# Mutating a nanobody against integration host factor subunit alpha

The target is bacterial integration host factor subunit alpha: MNKAHIVESLRRKFSSEGAGKPVQRPLFPEMQSRGLTKRRAAQIVDSLFEIIKGRLEKGEDVLITGFGRFKVRFKWARKGRHPQTGESIIIPSRKTVVFQASRKLKDKINGVEDKKPGARS

The starting nanobody, numbered sequentially along its chain, is: EVQLVESGGGVVQPGGSLRLSCAASGFDFDEEDMYWYRQAAGIERELIASIYFDGDTDYADSVKGRFTISRDNSENTMYLQMNSLRAEDTGLYYCVKANTYDVETGSTSDVWGQGTLVTVSS

Structure prediction before any mutation:
């Protein structure tokens, strides 16, 4: 699944929900035109990732509750070894990003989230 | 409320050792990346050691091989073992919780302790 698939899935979800509304005689024409277009869906998805990227660029972790956290790590320069020659090389300082899944996401992936509180079924 | 309280600072001779502690409360400590910073008089704060939620660590060259960062998640406490101390290690030492942007609230929080003073005098 890539970004274009996510955009299309978002467009379908909100177009289908809009189409199912029991609005037989809308008072204003613009109410009928509020369905999610492919362009609007793409803009929403792009904006979401640009916001996340902007915060990570500043060195901030980004928490999305119920999903997980993108975490920025700064790594100092260090000595390493060239894998082919064995020569000492400098691995430069860098920032990296790791993802820490939330407990709710981990439970969902493992099937635990489907259990109702108190039901234990 | 998030709180970080440093302790263990003091006066020590060159070549000596100290162990700093950072007691944390008000958040899920085991999920957070934690940091030690220091500040000498008239100088910018310097990041010197990092410990991540998964136990990975990293060190500035100025302290690598002499300082060891560690954490005890059962006690919500981070430590800095400082060995082979030098005069240039003198300063205020701060523990810091990772800066987090919360997408739902649009807010960012940085949390710093008040600092503990380390003096290395000959």
């Amino acid at each position: 699944m890539n970004k274009a698939h996510i955009v299309e899935s978002l467009r379908r979800k909100f177009s289908s929900e809009g189409a199912g509304k029991p609005v037989q005689r809308p008072l204003f024409p613009e109410m009928q035109s509020r369905g999610l277009t492919k362009r609007r869906a793409a803009q929403i998805v792009d904006s979401l990732f640009e916001i996340i990227k902007g915060r990570l660029e500043k060195g901030e972790d980004v928490l999305i509750t119920g999903f997980g956290r993108f975490k920025v790590r700064f790594k100092w320069a260090r000595k390493g070894r060239h894998p082919q020659t064995g020569e000492s090389i400098i691995i430069p300082s860098r920032k990296t990003v790791v993802f820490q899944a939330s407990r709710k996401l981990k439970d969902k992936i493992n099937g635990v989230e489907d259990k109702k509180p108190g039901a234990r079924s | 409320e998030v709180q970080l309280v440093e302790s263990g600072g003091g006066v020590v001779q060159p070549g000596g050792s100290l162990r700093l502690s950072c007691a944390a409360s008000g958040f899920d400590f085991d999920e957070e990346d934690m940091y030690w910073y220091r500040q000498a008089a008239g100088i910018e704060r310097e990041l010197i050691a990092s410990i991540y939620f998964d136990g990975d660590t990293d060190y500035a060259d100025s302290v690598k091989g002499r300082f060891t960062i560690s954490r005890d998640n059962s006690e919500n406490t981070m430590y800095l073992q400082m060995n082979s101390l030098r005069a240039e290690d003198t300063g205020l030492y701060y523990c810091v919780k990772a800066n987090t942007y919360d997408v739902e609230t649009g807010s960012t929080s940085d949390v710093w302790g008040q600092g503990t003073l380390v003096t290395v005098s000959s």

All structures and effects on binding described here are computed, not measured.

## CDR3 and CDR2 along the target's strands

The first mutant, Y101E in CDR3, is predicted to bind more weakly than the starting nanobody, which remains the parent. The tyrosine rests against target R55 and V62, and its backbone hydrogen-bonds to that of target D61 and L63. Glutamate exchanges these contacts for a salt bridge to target R69. Binder N99 and V103 also lose their backbone bonds, suggesting that the ring helps align the whole segment.

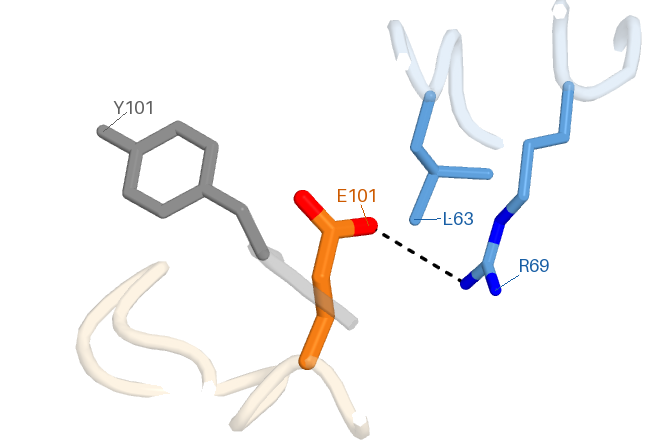
Y101E near target L63 and R69, with the parent overlaid on the new pose (old side chain gray, new orange, target residues blue). Each close-up shows one of several predicted models, with close polar atoms joined by dashes; some don't hold up in repeat predictions, and the text doesn't count them.

S50N in CDR2 leaves predicted affinity about the same and is not kept. Serine only grazes target W76, whereas asparagine packs against it and hydrogen-bonds to the target F74 backbone. Binder D58 meanwhile loses its packing and salt bridge with target K75, which may cancel the gain.

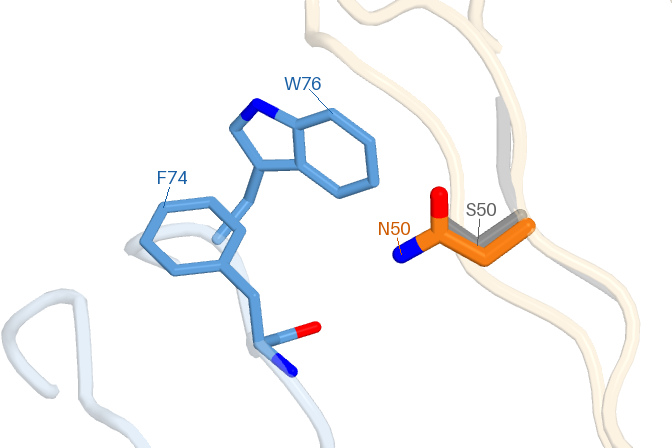
S50N beside target F74 and W76.

With Y52V+D58L+T100Y+V103I, predicted affinity falls sharply. In the parent, Y52 and D58 hydrogen-bond to the target backbone at F74 and W76, while T100 and V103 touch target R69 and I64. The mutant cannot be placed reliably. Removing both CDR2 hydrogen-bonding groups is a plausible cause, but no mutation is isolated.

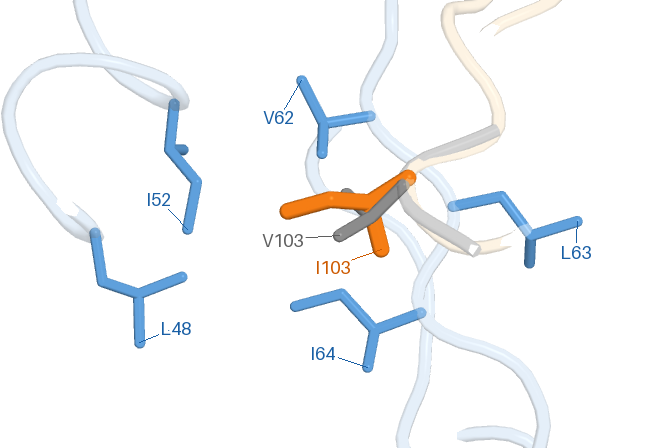
V103I among target L48, I52, V62, L63 and I64.

T100L makes no appreciable difference to predicted affinity, so the parent stands. Threonine touches target R69, and leucine extends this packing to target D61 and L63. Elsewhere, binder E104 gains a hydrogen bond to target T65 while binder D56 loses its salt bridge to target R73, perhaps an even trade.

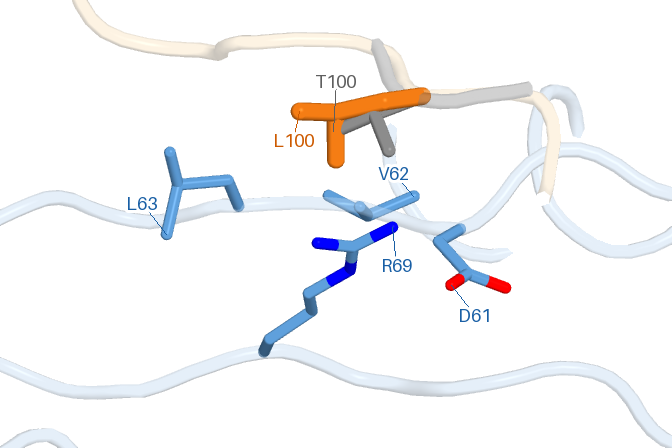
T100L with target D61, V62, L63 and R69.

E31L+Y52S+D54T+D58V is predicted to bind far more weakly. It removes the side chains that pack against target R73, K75 and W76 from positions 52 and 58, along with salt bridges from binder D54 and D58. No dependable pose emerges, so damage to the CDR2 interface remains an inference.

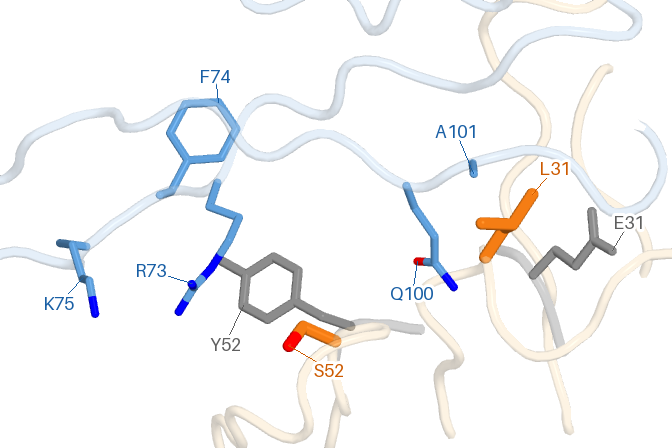
E31L and Y52S near target R73, F74, K75, Q100 and A101.

Predicted affinity holds steady with N99F, which is not carried forward. Phenylalanine loses the asparagine's packing against target E60 but keeps the backbone bond to target D61. The main chain may therefore matter more here than the side chain.

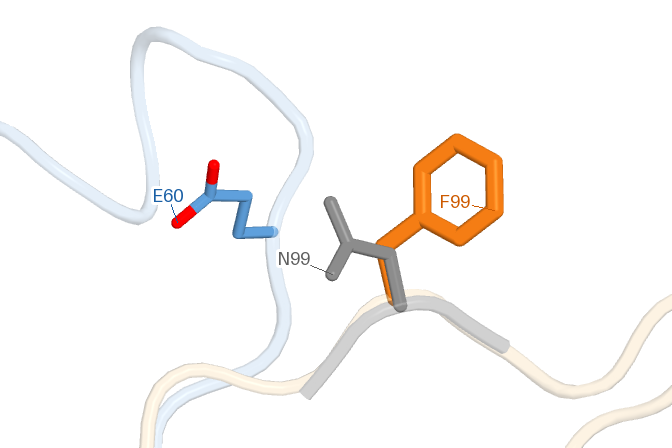
N99F next to target E60.

## CDR1 and the far end of CDR3

E31R raises predicted affinity, and this mutant becomes the parent. Glutamate engages target K71 through a backbone hydrogen bond. Arginine retains it, adds another to target Q100, packs against target Q100 and R103, and hydrogen-bonds to the target A101 backbone. Its long side chain offers both packing surface and hydrogen-bond donors, which apparently outweigh the nearby positive charges of target R103 and K106.

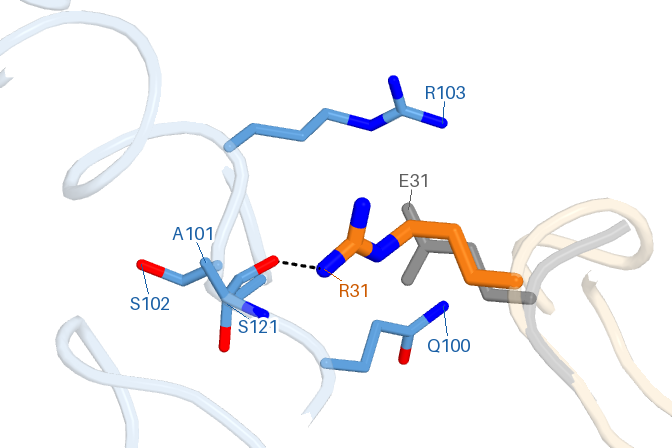
E31R with target Q100, A101, S102 and R103.

The T108L mutant is predicted to bind about as tightly as this parent and is set aside. Threonine lies at the margin of target R55 and E60. Leucine packs against E60, but nonpolar contact with a charged residue seems to add little.

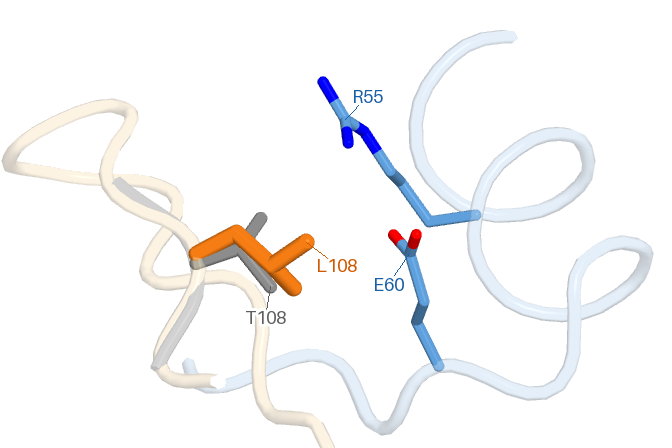
T108L beside target R55 and E60.

## CDR2 and the neighbouring loops

D58L lowers predicted affinity steeply. Aspartate packs against target W76 and hydrogen-bonds to its backbone. Leucine touches both target F74 and W76, but its side chain cannot form that bond. Binder D56 also loses its salt bridge to target K75, and binder A60 its contact with target W76. The aspartate thus appears to anchor this region in a way that extra hydrophobic surface cannot replace.

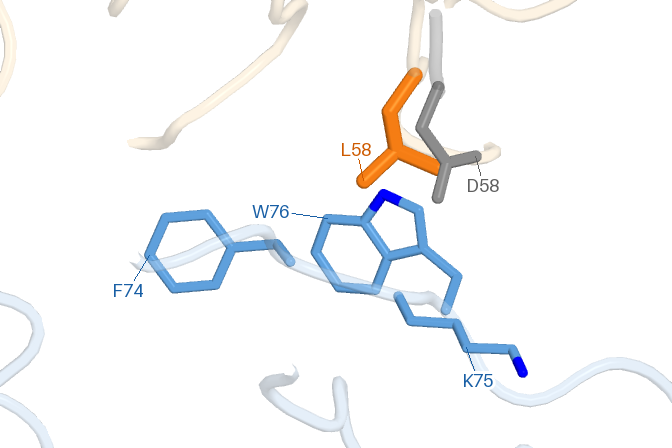
D58L against target F74, K75 and W76.

For D33Y+Y35L+Y52Q+D58Y, predicted binding is much weaker. The mutations remove the salt bridge from binder D33 to target K71, the ring lying against target R73 and the aspartate bonded to target W76. Binder Y35 has only marginal contact to lose. The mutant's placement is uncertain, and the effects cannot be separated.

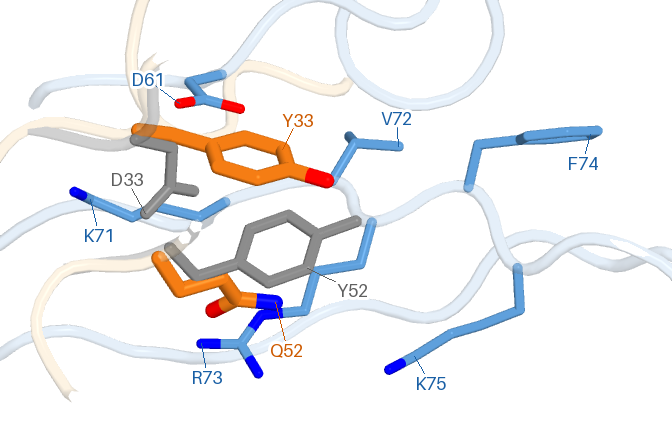
Y52Q and D33Y, overlaid on the parent's pose, near target D61 and K71 through K75.

Y52W+D54M+A98P+N99V also brings a large fall in predicted affinity, with no trustworthy model of the new contacts. Methionine cannot reproduce the salt bridge from binder D54 to target R73. Tryptophan might crowd that same arginine, and proline might distort the CDR3 backbone where it approaches target D61.

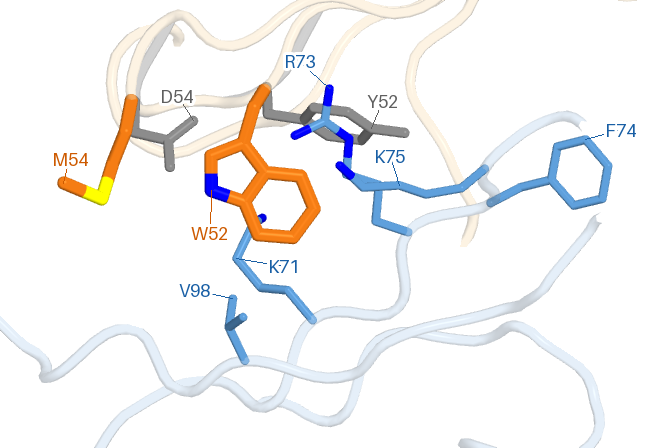
Y52W and D54M with target K71, R73, F74, K75 and V98.

The mutant R31F+D58N+A98Y+V103I is predicted to bind far more weakly than the parent. It gives up the arginine that reaches the target A101 backbone, neutralizes the aspartate beside target W76, and adds bulk where alanine just meets target D61. Any of these could contribute, but the pose is too uncertain to say which.

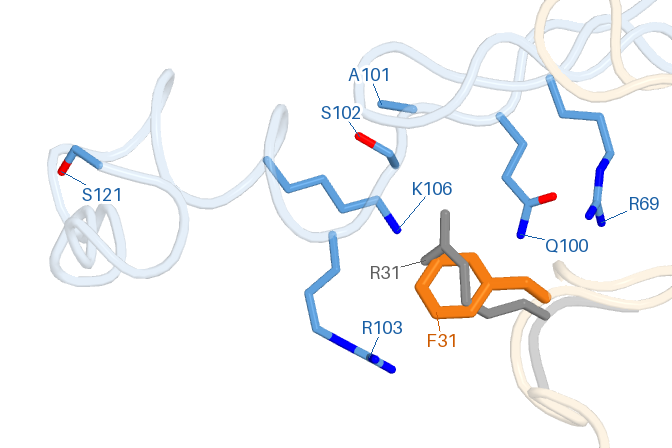
R31F near target R69, Q100, A101, R103 and K106.

With Y52F, predicted affinity rises, and the mutation joins E31R in the parent. Removing the hydroxyl costs the hydrogen bond to the target F74 backbone, yet the ring stays against target R73 and now touches K75 too. Binder D58 regains packing against target K75, as does binder N99 against target E60. The ring's fit therefore seems more valuable than the hydroxyl's bond.

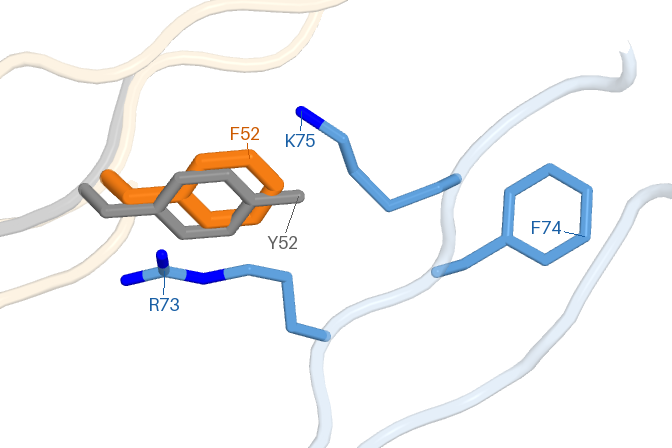
Y52F beside target R73, F74 and K75.

## CDR3 beside the target's helix

On this parent, T108L is predicted to bind more weakly and is not kept. Threonine now hydrogen-bonds to target R55 and packs against target E60, whereas leucine finds no lasting contact. The same mutation was neutral when threonine scarcely reached these residues, so its cost probably depends on what the threonine is already doing.

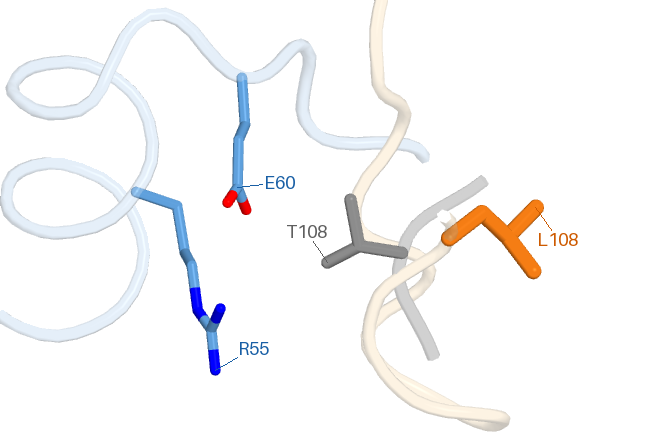
T108L with target R55 and E60.

Y59D+V103I+T108L+D110S is predicted to bind more tightly, and all four mutations are retained. Valine at binder position 103 packs against target I64 alone. Isoleucine, one carbon larger, also reaches target I51, I52 and V62 while preserving the backbone bond to target L63. Binder L108 touches target E60 but lacks the bond to target R55. Binder position 59 only brushes target W76 before and after, and position 110 has no stable contact in either form. Fuller hydrophobic packing is the likeliest explanation, although V103I is never tested alone and also occurs in two mutants with much lower predicted affinity.

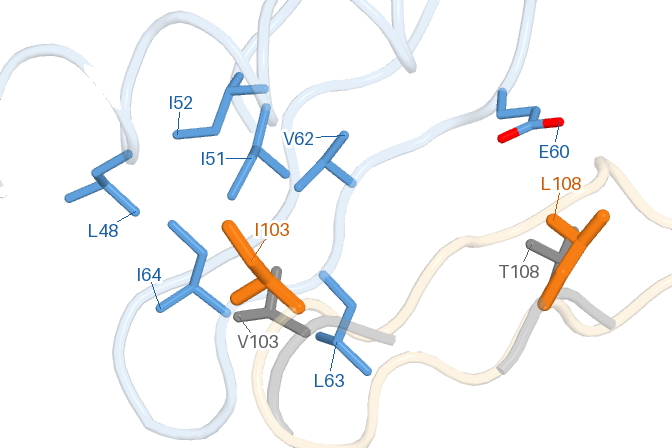
V103I and T108L among target L48, I51, I52, E60 and V62 through I64.

## The interface as a whole

The best design, E31R+Y52F+Y59D+V103I+T108L+D110S, has a confidently modelled interface and is predicted to bind far more tightly than the starting nanobody. Its sequence is: EVQLVESGGGVVQPGGSLRLSCAASGFDFDREDMYWYRQAAGIERELIASIFFDGDTDDADSVKGRFTISRDNSENTMYLQMNSLRAEDTGLYYCVKANTYDIETGSLSSVWGQGTLVTVSS

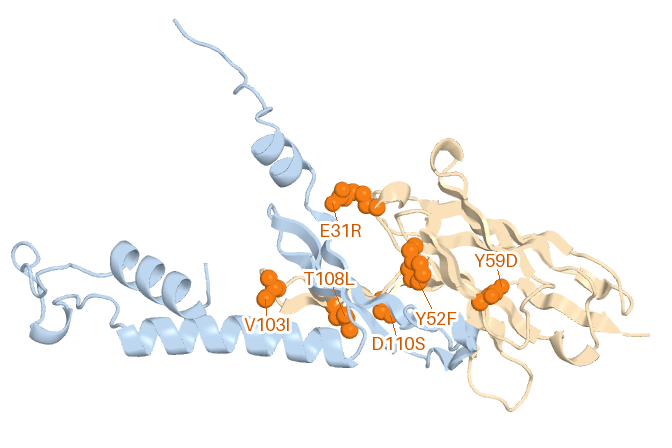
The final complex, with the target pale blue, the binder pale orange and side chains that differ from the start as orange spheres.

The predictions favor a binder whose CDR3 pairs its backbone with target D61 and L63 through positions 99, 101 and 103. Tyrosine suits position 101, and isoleucine at 103 appears to suit the hydrophobic patch formed by target I51, I52, V62 and I64. Larger nonpolar side chains at binder positions 99 and 100 are tolerated without benefit.

In CDR1, the predictions favor arginine over glutamate at position 31, reaching target Q100, A101 and R103 despite the local positive charge. In CDR2, they favor phenylalanine at 52 against target R73 and aspartate at 58 bonded to the target W76 backbone. Binder D54 and D56 complement target R73 and K75, though neither is mutated alone.

The mutations to avoid, on these predictions, are glutamate at binder position 101, leucine at 58, and combinations that disturb positions 52 or 58 along with other interface residues. Additional contact by itself is a poor guide, since a new interaction often comes at the expense of an existing one.